# Tuning a minibinder against a RusA family endodeoxyribonuclease

The target is a RusA family crossover junction endodeoxyribonuclease from Erysipelotrichaceae.

Target sequence: MMKFTVLGIPVAKGRPKFAKRGNFVTSYTPQDTVNYENLVRLSYQQSCNELRVLQGEVSMKIDAFFPIPKSTSKKKHQLMAIGAIQHTKKPDADNVAKAICDALNKIAYVDDSQIVSLEVNKYYSDVPRAEITITEVKHE

Starting binder: SERERKIRVLEFIIELLKQSPGMIDKNERAMIAQALKLLKKNGISLSDYEAKKKAIAKMPPDERREAFIKALEKELERVRQ

In silico complex, binder last:
């Protein structure tokens, strides 16, 4: 079981953007998605530097923590901070998970198709971050 | 070897930073901080960057990133020699 934290505001996988270059259409990943994926990669390498790329099935848990709006009442702020009020706004949980899982391809595992179980939760926090747990699935 | 490990770490960070050209996003400070922690963990010092850190912090975002990349490239060349 490997656990690590990605500090910063979680970013969803953006839809590919398209640009016309003469007679050709090219697709590219939005800049804020690329930056977040690189932050995930750096955070993984900093935390888990003696790792081999996992070859078998993996289970993943992602807890994404979003900043509490400054306009929030004191009582509601406390409920958000302890997880009693969860994040129900954009970005969508699946899109956040996609960015993180894509970032770890060829670093934590060969391909995210190896993920046989995925849990994603969205919360609020005064410390925006993603907490990621990767567990090898063992068949005994 | 330690030299080869330092080269791989520097090349990894430089490649990641070069993949993200242009305007800075909301997580740039976290990225630089994590990169500095990884460098320190591997015994790599950016003394010229650290001496200029406050001045660099006042630069526009894209210039801050380029200054960090240049410091990394300078250290990479030093380690390769």
């Amino acid at each position: 079981m490997m656990k690590f934290t990605v500090l910063g505001i979680p970013v969803a996988k953006g839809r590919p953007k398209f640009a016309k270059r003469g007679n050709f259409v090219t697709s590219y990943t939005p800049q804020d998605t690329v930056n977040y994926e690189n932050l995930v990669r750096l955070s993984y390498q900093q935390s888990c530097n003696e790792l081999r790329v996992l070859q078998g099935e993996v289970s993943m848990k992602i807890d994404a923590f979003f900043p509490i709006p400054k306009s929030t009442s004191k009582k509601k702020h406390q409920l958000m901070a302890i997880g009693a009020i969860q994040h129900t706004k954009k970005p969508d949980a699946d899109n956040v998970a996609k960015a993180i899982c894509d970032a770890l391809n060829k670093i934590a595992y060969v391909d995210d198709s190896q993920i046989v179980s995925l849990e994603v939760n969205k919360y609020y926090s005064d410390v925006p971050r993603a907490e990621i747990t990767i567990t090898e699935v063992k068949h005994e | 070897s330690e030299r080869e490990r330092k080269i791989r770490v520097l090349e990894f960070i430089i490649e990641l930073l070069k993949q993200s050209p242009g305007m800075i996003d909301k997580n740039e400070r976290a990225m630089i901080a994590q990169a500095l922690k990884l460098l320190k963990k591997n015994g790599i010092s950016l003394s010229d960057y650290e001496a200029k850190k406050k001045a660099i912090a006042k630069m526009p975002p894209d210039e801050r990133r380029e200054a960090f990349i240049k410091a990394l490239e300078k250290e990479l060349e030093r380690v390769r020699q």

All structures and binding outcomes here are computed predictions, not laboratory measurements.

## I13H

The I13H variant is predicted to bind less strongly than the starting design, our initial baseline. I13, on the binder's first helix, only grazes target L42, and with histidine the complex can no longer be modelled confidently. So marginal a contact explains little, though a polar ring might disturb the binder's own packing.

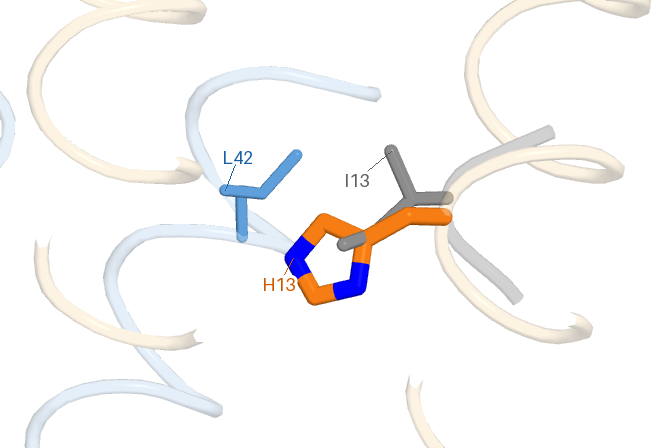
I13H beside target L42, with the old side chain in gray, the new one in orange and the target in blue. Throughout, dashed lines are the polar contacts of just the one model drawn; the text counts only contacts that most of the models share.

## N27I/K41H

Our calculations indicate that N27I/K41H disfavors complex formation. Both positions lie on the binder's second helix. N27 rests against target G8 and L39 and hydrogen-bonds to the backbone of I9, while K41 bonds to the backbone of target Q46. Isoleucine cannot make the first bond, and histidine may be too short for the second. No reliable pose emerges, and either change could be responsible.

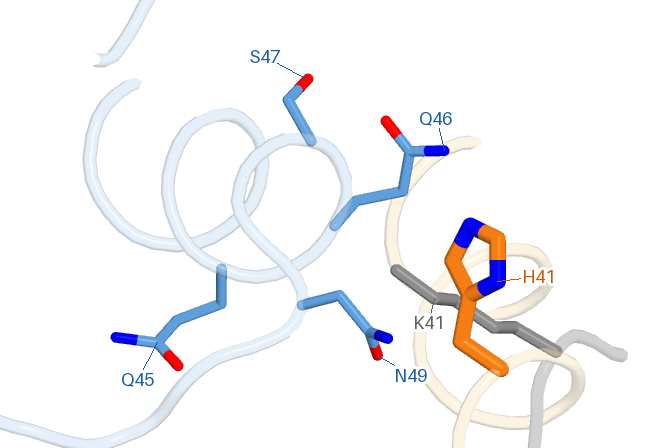
K41H near target Q45, Q46, S47 and N49.

## S20G

With S20G, binding is expected to stay about level with the baseline. S20, in the loop between the binder's first two helices, hydrogen-bonds to target N35 and N38. Glycine gives up those bonds and merely brushes Q31, while binder K41 gains packing against Q46. The serine hydroxyl appears dispensable in this setting.

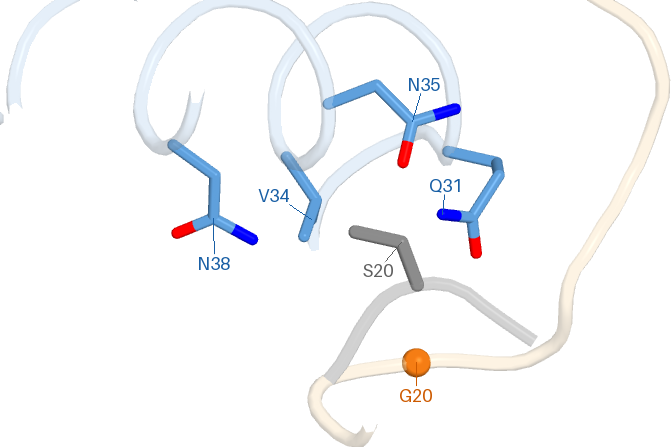
S20G with target Q31, V34, N35 and N38.

## K37L

Relative to the baseline, K37L seems to strongly favor complex formation. Lysine and leucine at this second-helix position both pack against target Q46. Leucine may cover the glutamine's carbon stem without bringing a charge to the interface, and it suits a helix well.

Contacts also shift farther away. Binder Q19 gains a backbone hydrogen bond to target Q31, P21 settles against Q31, and S20 trades its bond to N35 for packing. Binder L16 loses its backbone bond to N38, and M31 leaves N35. The gain may therefore reflect a broader reseating. K37L joins the baseline.

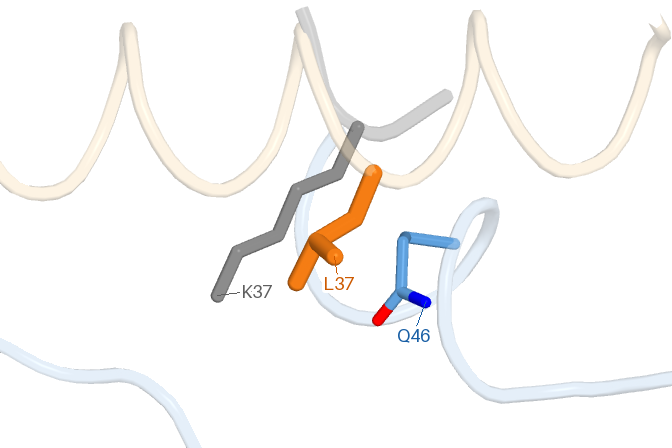
K37L next to target Q46.

## N27F/Q34R

The N27F/Q34R variant is predicted to bind much less strongly. Phenylalanine at binder position 27 abandons target G8, L39 and the backbone bond to I9, lying against D32, N35 and Y36 instead. Binder Q34 packs on target L42 and S43; arginine keeps L42 and bonds to Q46. Losing the asparagine's backbone bond is a plausible cost, as with N27I, but neither substitution is tested alone.

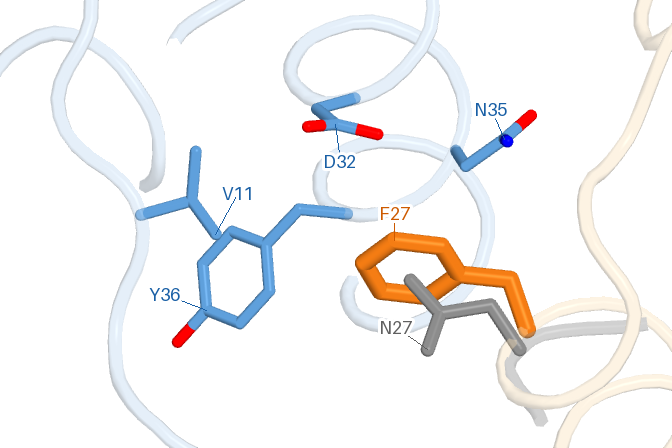
N27F near target V11, D32, N35 and Y36, with the old binder overlaid on the new pose.

## S20Q

Our calculations indicate that S20Q strongly disfavors complex formation. In the baseline, the loop serine touches target N35 and bonds to N38. The longer glutamine reaches to V34 and Q31, hydrogen-bonding to the latter. Binder Q19 and D25 gain bonds too, but the backbone bonds from Q19 to target Q31 and from P21 to target N35 disappear. The extra bulk seems to unseat the loop.

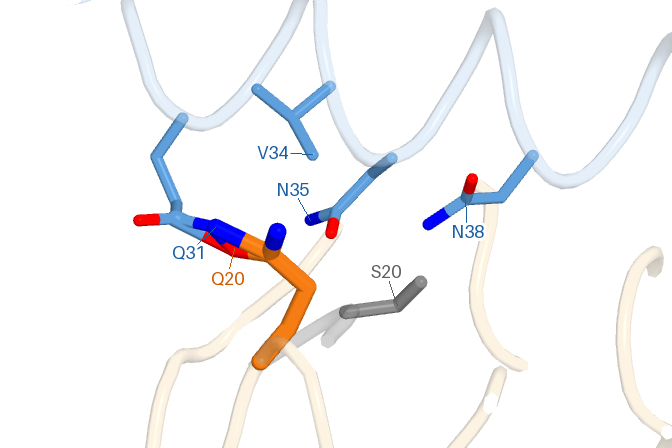
S20Q among target Q31, V34, N35 and N38.

## K26E/A30S

With K26E/A30S, binding is expected to decrease. Early in the binder's second helix, K26 lies against target I9 and P128, and A30 against L7 and L39. Neither replacement holds a steady contact, and the binder adopts a different pose. This greasy patch probably suits lysine's long carbon chain and alanine's methyl better than a carboxylate and a hydroxyl, although their separate effects are unknown.

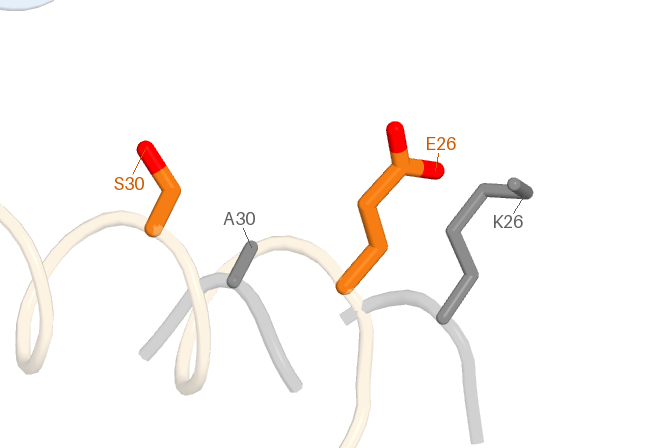
K26E/A30S with the old binder overlaid on the new pose and no target residue close enough to draw.

## L16D

Relative to the baseline, L16D seems to strongly disfavor complex formation. L16, on the binder's first helix, packs against target N38 and L42. With aspartate, the predicted pose becomes uncertain. A short, charged side chain is costly to strip of water and offers little to a neighboring leucine, which likely explains the drop.

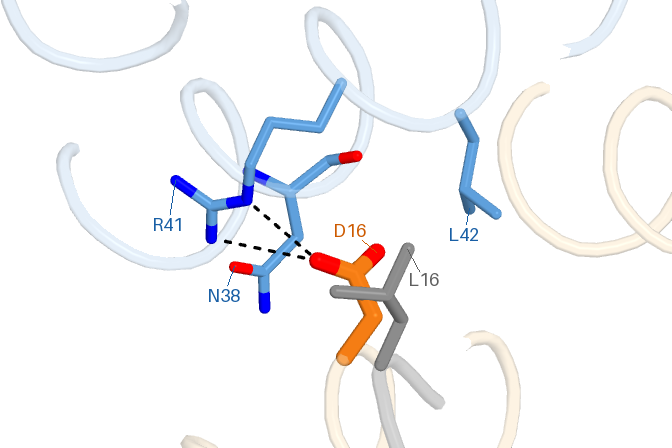
L16D facing target N38, R41 and L42.

## S20T

The S20T variant is predicted to bind much less strongly. Threonine packs against target Q31, V34 and N35, and bonds to N35 where serine bonds to N38. Despite new contacts from binder F12, Q19 and M23, the loop region loses the same backbone bonds as with S20Q, along with P21's packing on target Q31. Since glycine is tolerated in the starting design, position 20 seems limited by space: even an added methyl may be too much.

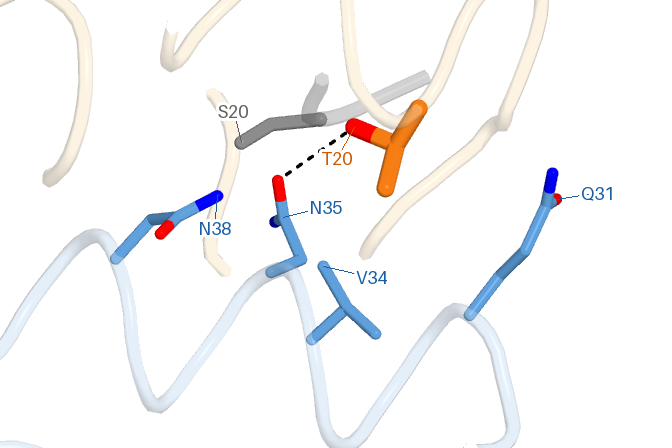
S20T alongside target Q31, V34, N35 and N38.

## G22E/L37Y

Our calculations indicate that G22E/L37Y strongly disfavors complex formation. Binder G22 sits in the loop, just skimming target N35, and L37 lies against target Q46. The variant yields no trustworthy pose. Glutamate may restrict a turn that needs glycine's flexibility, or tyrosine may be too large beside Q46; this design cannot distinguish the two.

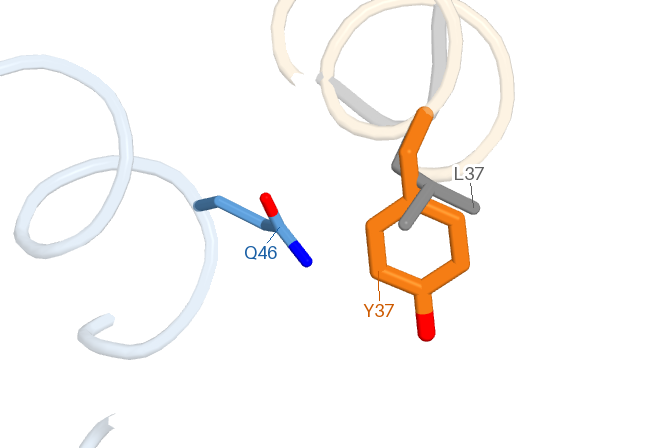
L37Y beside target Q46.

## P21Y

With P21Y, binding is expected to remain about the same, so the baseline keeps proline. Tyrosine preserves this loop position's packing on target Q31 and its backbone bond to N35, and adds a hydrogen bond to Q31. Elsewhere, binder Q19 gains a bond to N38, while S20 and M31 lose some packing. Unlike its neighbor at 20, position 21 apparently has room for a large side chain.

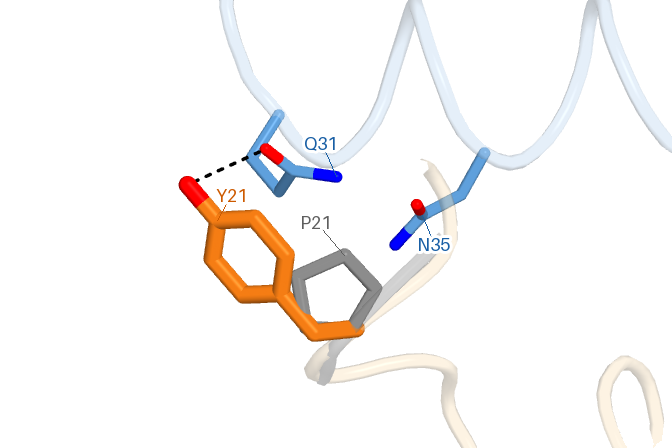
P21Y with target Q31 and N35.

## K26I/Q34T

Relative to the baseline, K26I/Q34T seems to favor complex formation. Isoleucine keeps the lysine's contacts with target I9 and P128, offering a fully nonpolar side chain to nonpolar partners. Threonine keeps the glutamine's contacts with target L42 and S43 and adds Q46, so its methyl and hydroxyl may suit that mixed surface. Binder S20 loses packing on N35, and M31 on L42. The credit belongs to the pair, and both changes enter the baseline.

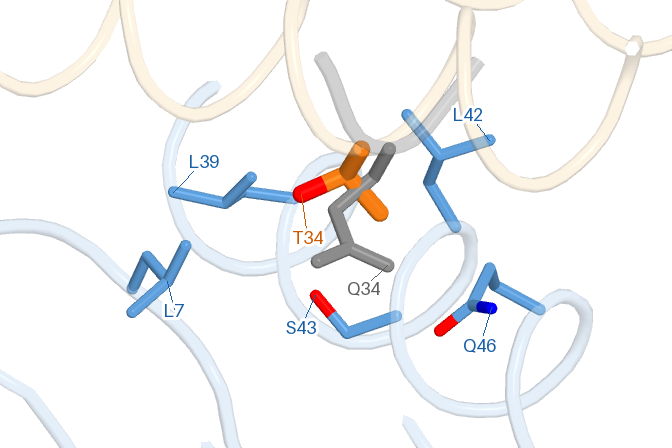
Q34T surrounded by target L7, L39, L42, S43 and Q46.

## F12L/M31W

The F12L/M31W variant is predicted to bind less strongly. On the binder's first helix, F12 spans target L42 and Q45, whereas leucine reaches only Q45. On the second, tryptophan keeps M31's contacts with target N38 and L39, adds L42 and bonds to the backbone of N35.

Other contacts form, but the binder's loop loses P21's backbone bond to N35, M23's packing on N35 and I24's on I9. Tryptophan may crowd the loop, or the missing phenyl ring may be the greater cost.

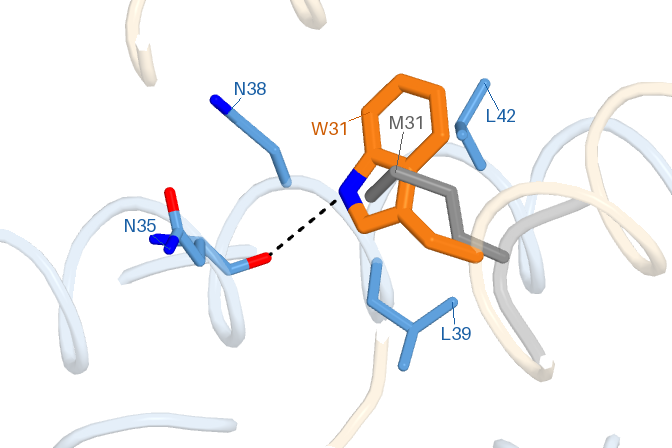
M31W against target N35, N38, L39 and L42.

## L16V/L37I

Our calculations indicate that L16V/L37I is roughly neutral toward complex formation, and it is not carried forward. Valine at binder position 16 keeps target N38 but falls short of L42, while isoleucine at 37 still packs on target Q46. Unless the changes offset each other, both sites accept a similar aliphatic residue. That suggests the trouble with L16D is its charge more than its shorter reach.

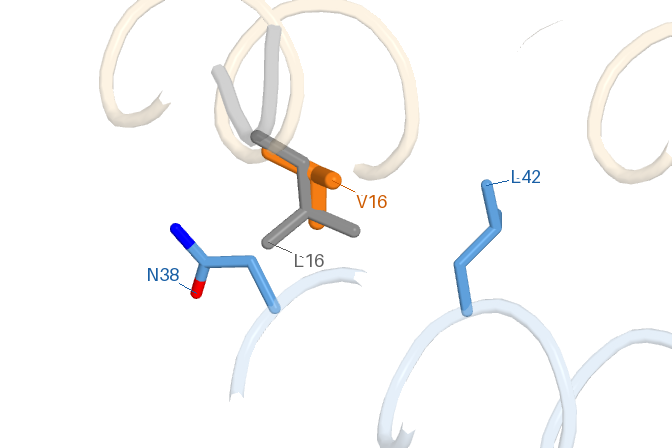
L16V near target N38 and L42.

## P21E

With P21E, binding is expected to stay roughly level, and the baseline is unchanged. Glutamate loses proline's packing against target Q31 but retains the backbone bond to N35, and binder Q19 gains a bond to N38. Proline, tyrosine and glutamate all fare similarly, suggesting that the backbone does the work here.

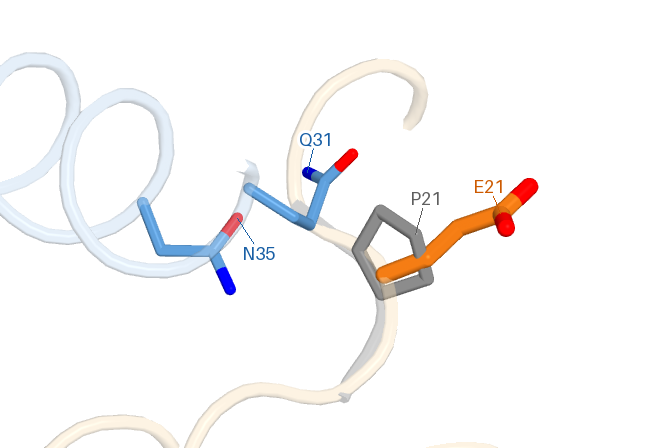
P21E close to target Q31 and N35.

## T34L

Relative to the baseline, T34L seems to disfavor complex formation. Leucine touches the same target residues as threonine: L42, S43 and Q46. However, binder F12 loses contact with L42, and I24 with I9. The larger side chain may prop the surfaces apart, which would also fit the longer glutamine and arginine appearing in lower-ranked designs.

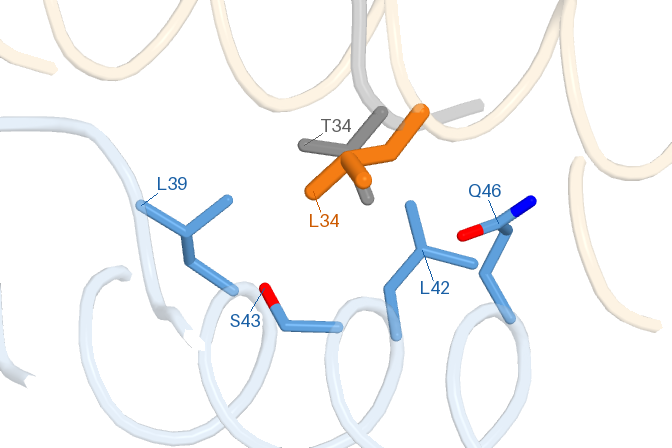
T34L amid target L39, L42, S43 and Q46.

## A35G/K53R

The A35G/K53R variant is predicted to bind about as strongly as the baseline, and is not adopted. Binder position 35, on the second helix, is barely within reach of target L42 as either alanine or glycine. Position 53, on the third helix, has no lasting target contact with either side chain. Binder Q19, S20 and M31 pick up contacts without a clear predicted benefit.

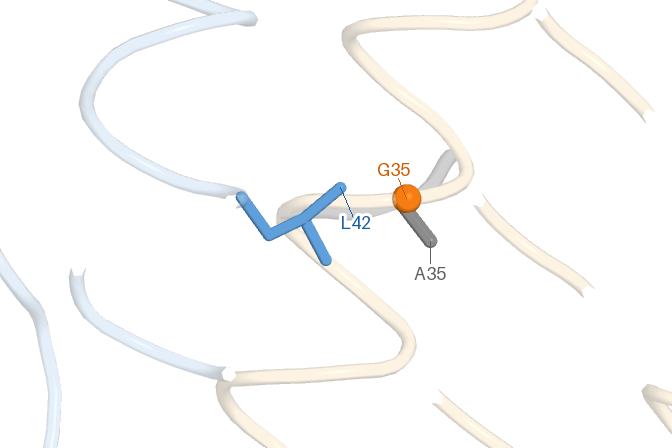
A35G near target L42.

## The best design

The best design carries K26I/Q34T/K37L. It has a confidently modelled interface and is predicted to bind far better than the starting binder.

Final binder: SERERKIRVLEFIIELLKQSPGMIDINERAMIATALLLLKKNGISLSDYEAKKKAIAKMPPDERREAFIKALEKELERVRQ

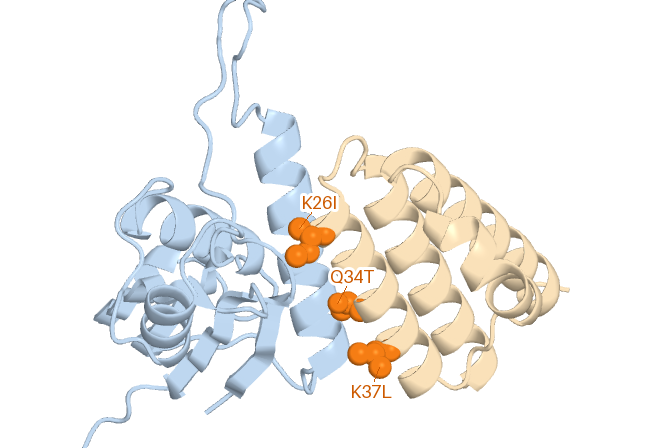
The final complex, with the target in pale blue, the binder in pale orange and the changed side chains as orange spheres.

## What this target wants

The predictions favor nonpolar packing along the target helix that carries N38, L39, L42, Q45 and Q46. Binder F12, L16, M31, L37 and L38 supply it. The clearest gain comes from replacing lysine with leucine at 37, and aliphatic side chains suit both 16 and 37. Position 34 appears to prefer compact threonine to leucine.

At the target's L7, I9 and P128 patch, the favored binder residues are nonpolar I26 and A30. N27 and K41 hydrogen-bond to the target's backbone and look worth keeping, though they are only altered in paired changes. The binder's loop fares best with a very small residue at 20 and its backbone bonds to target Q31 and N35 intact, while position 21 is permissive.

The predictions argue against histidine at binder position 13, aspartate at 16, anything larger than serine at 20, and making 26 and 30 more polar together. Extra contacts from a bigger side chain are not enough when the surrounding interface loosens to accommodate it.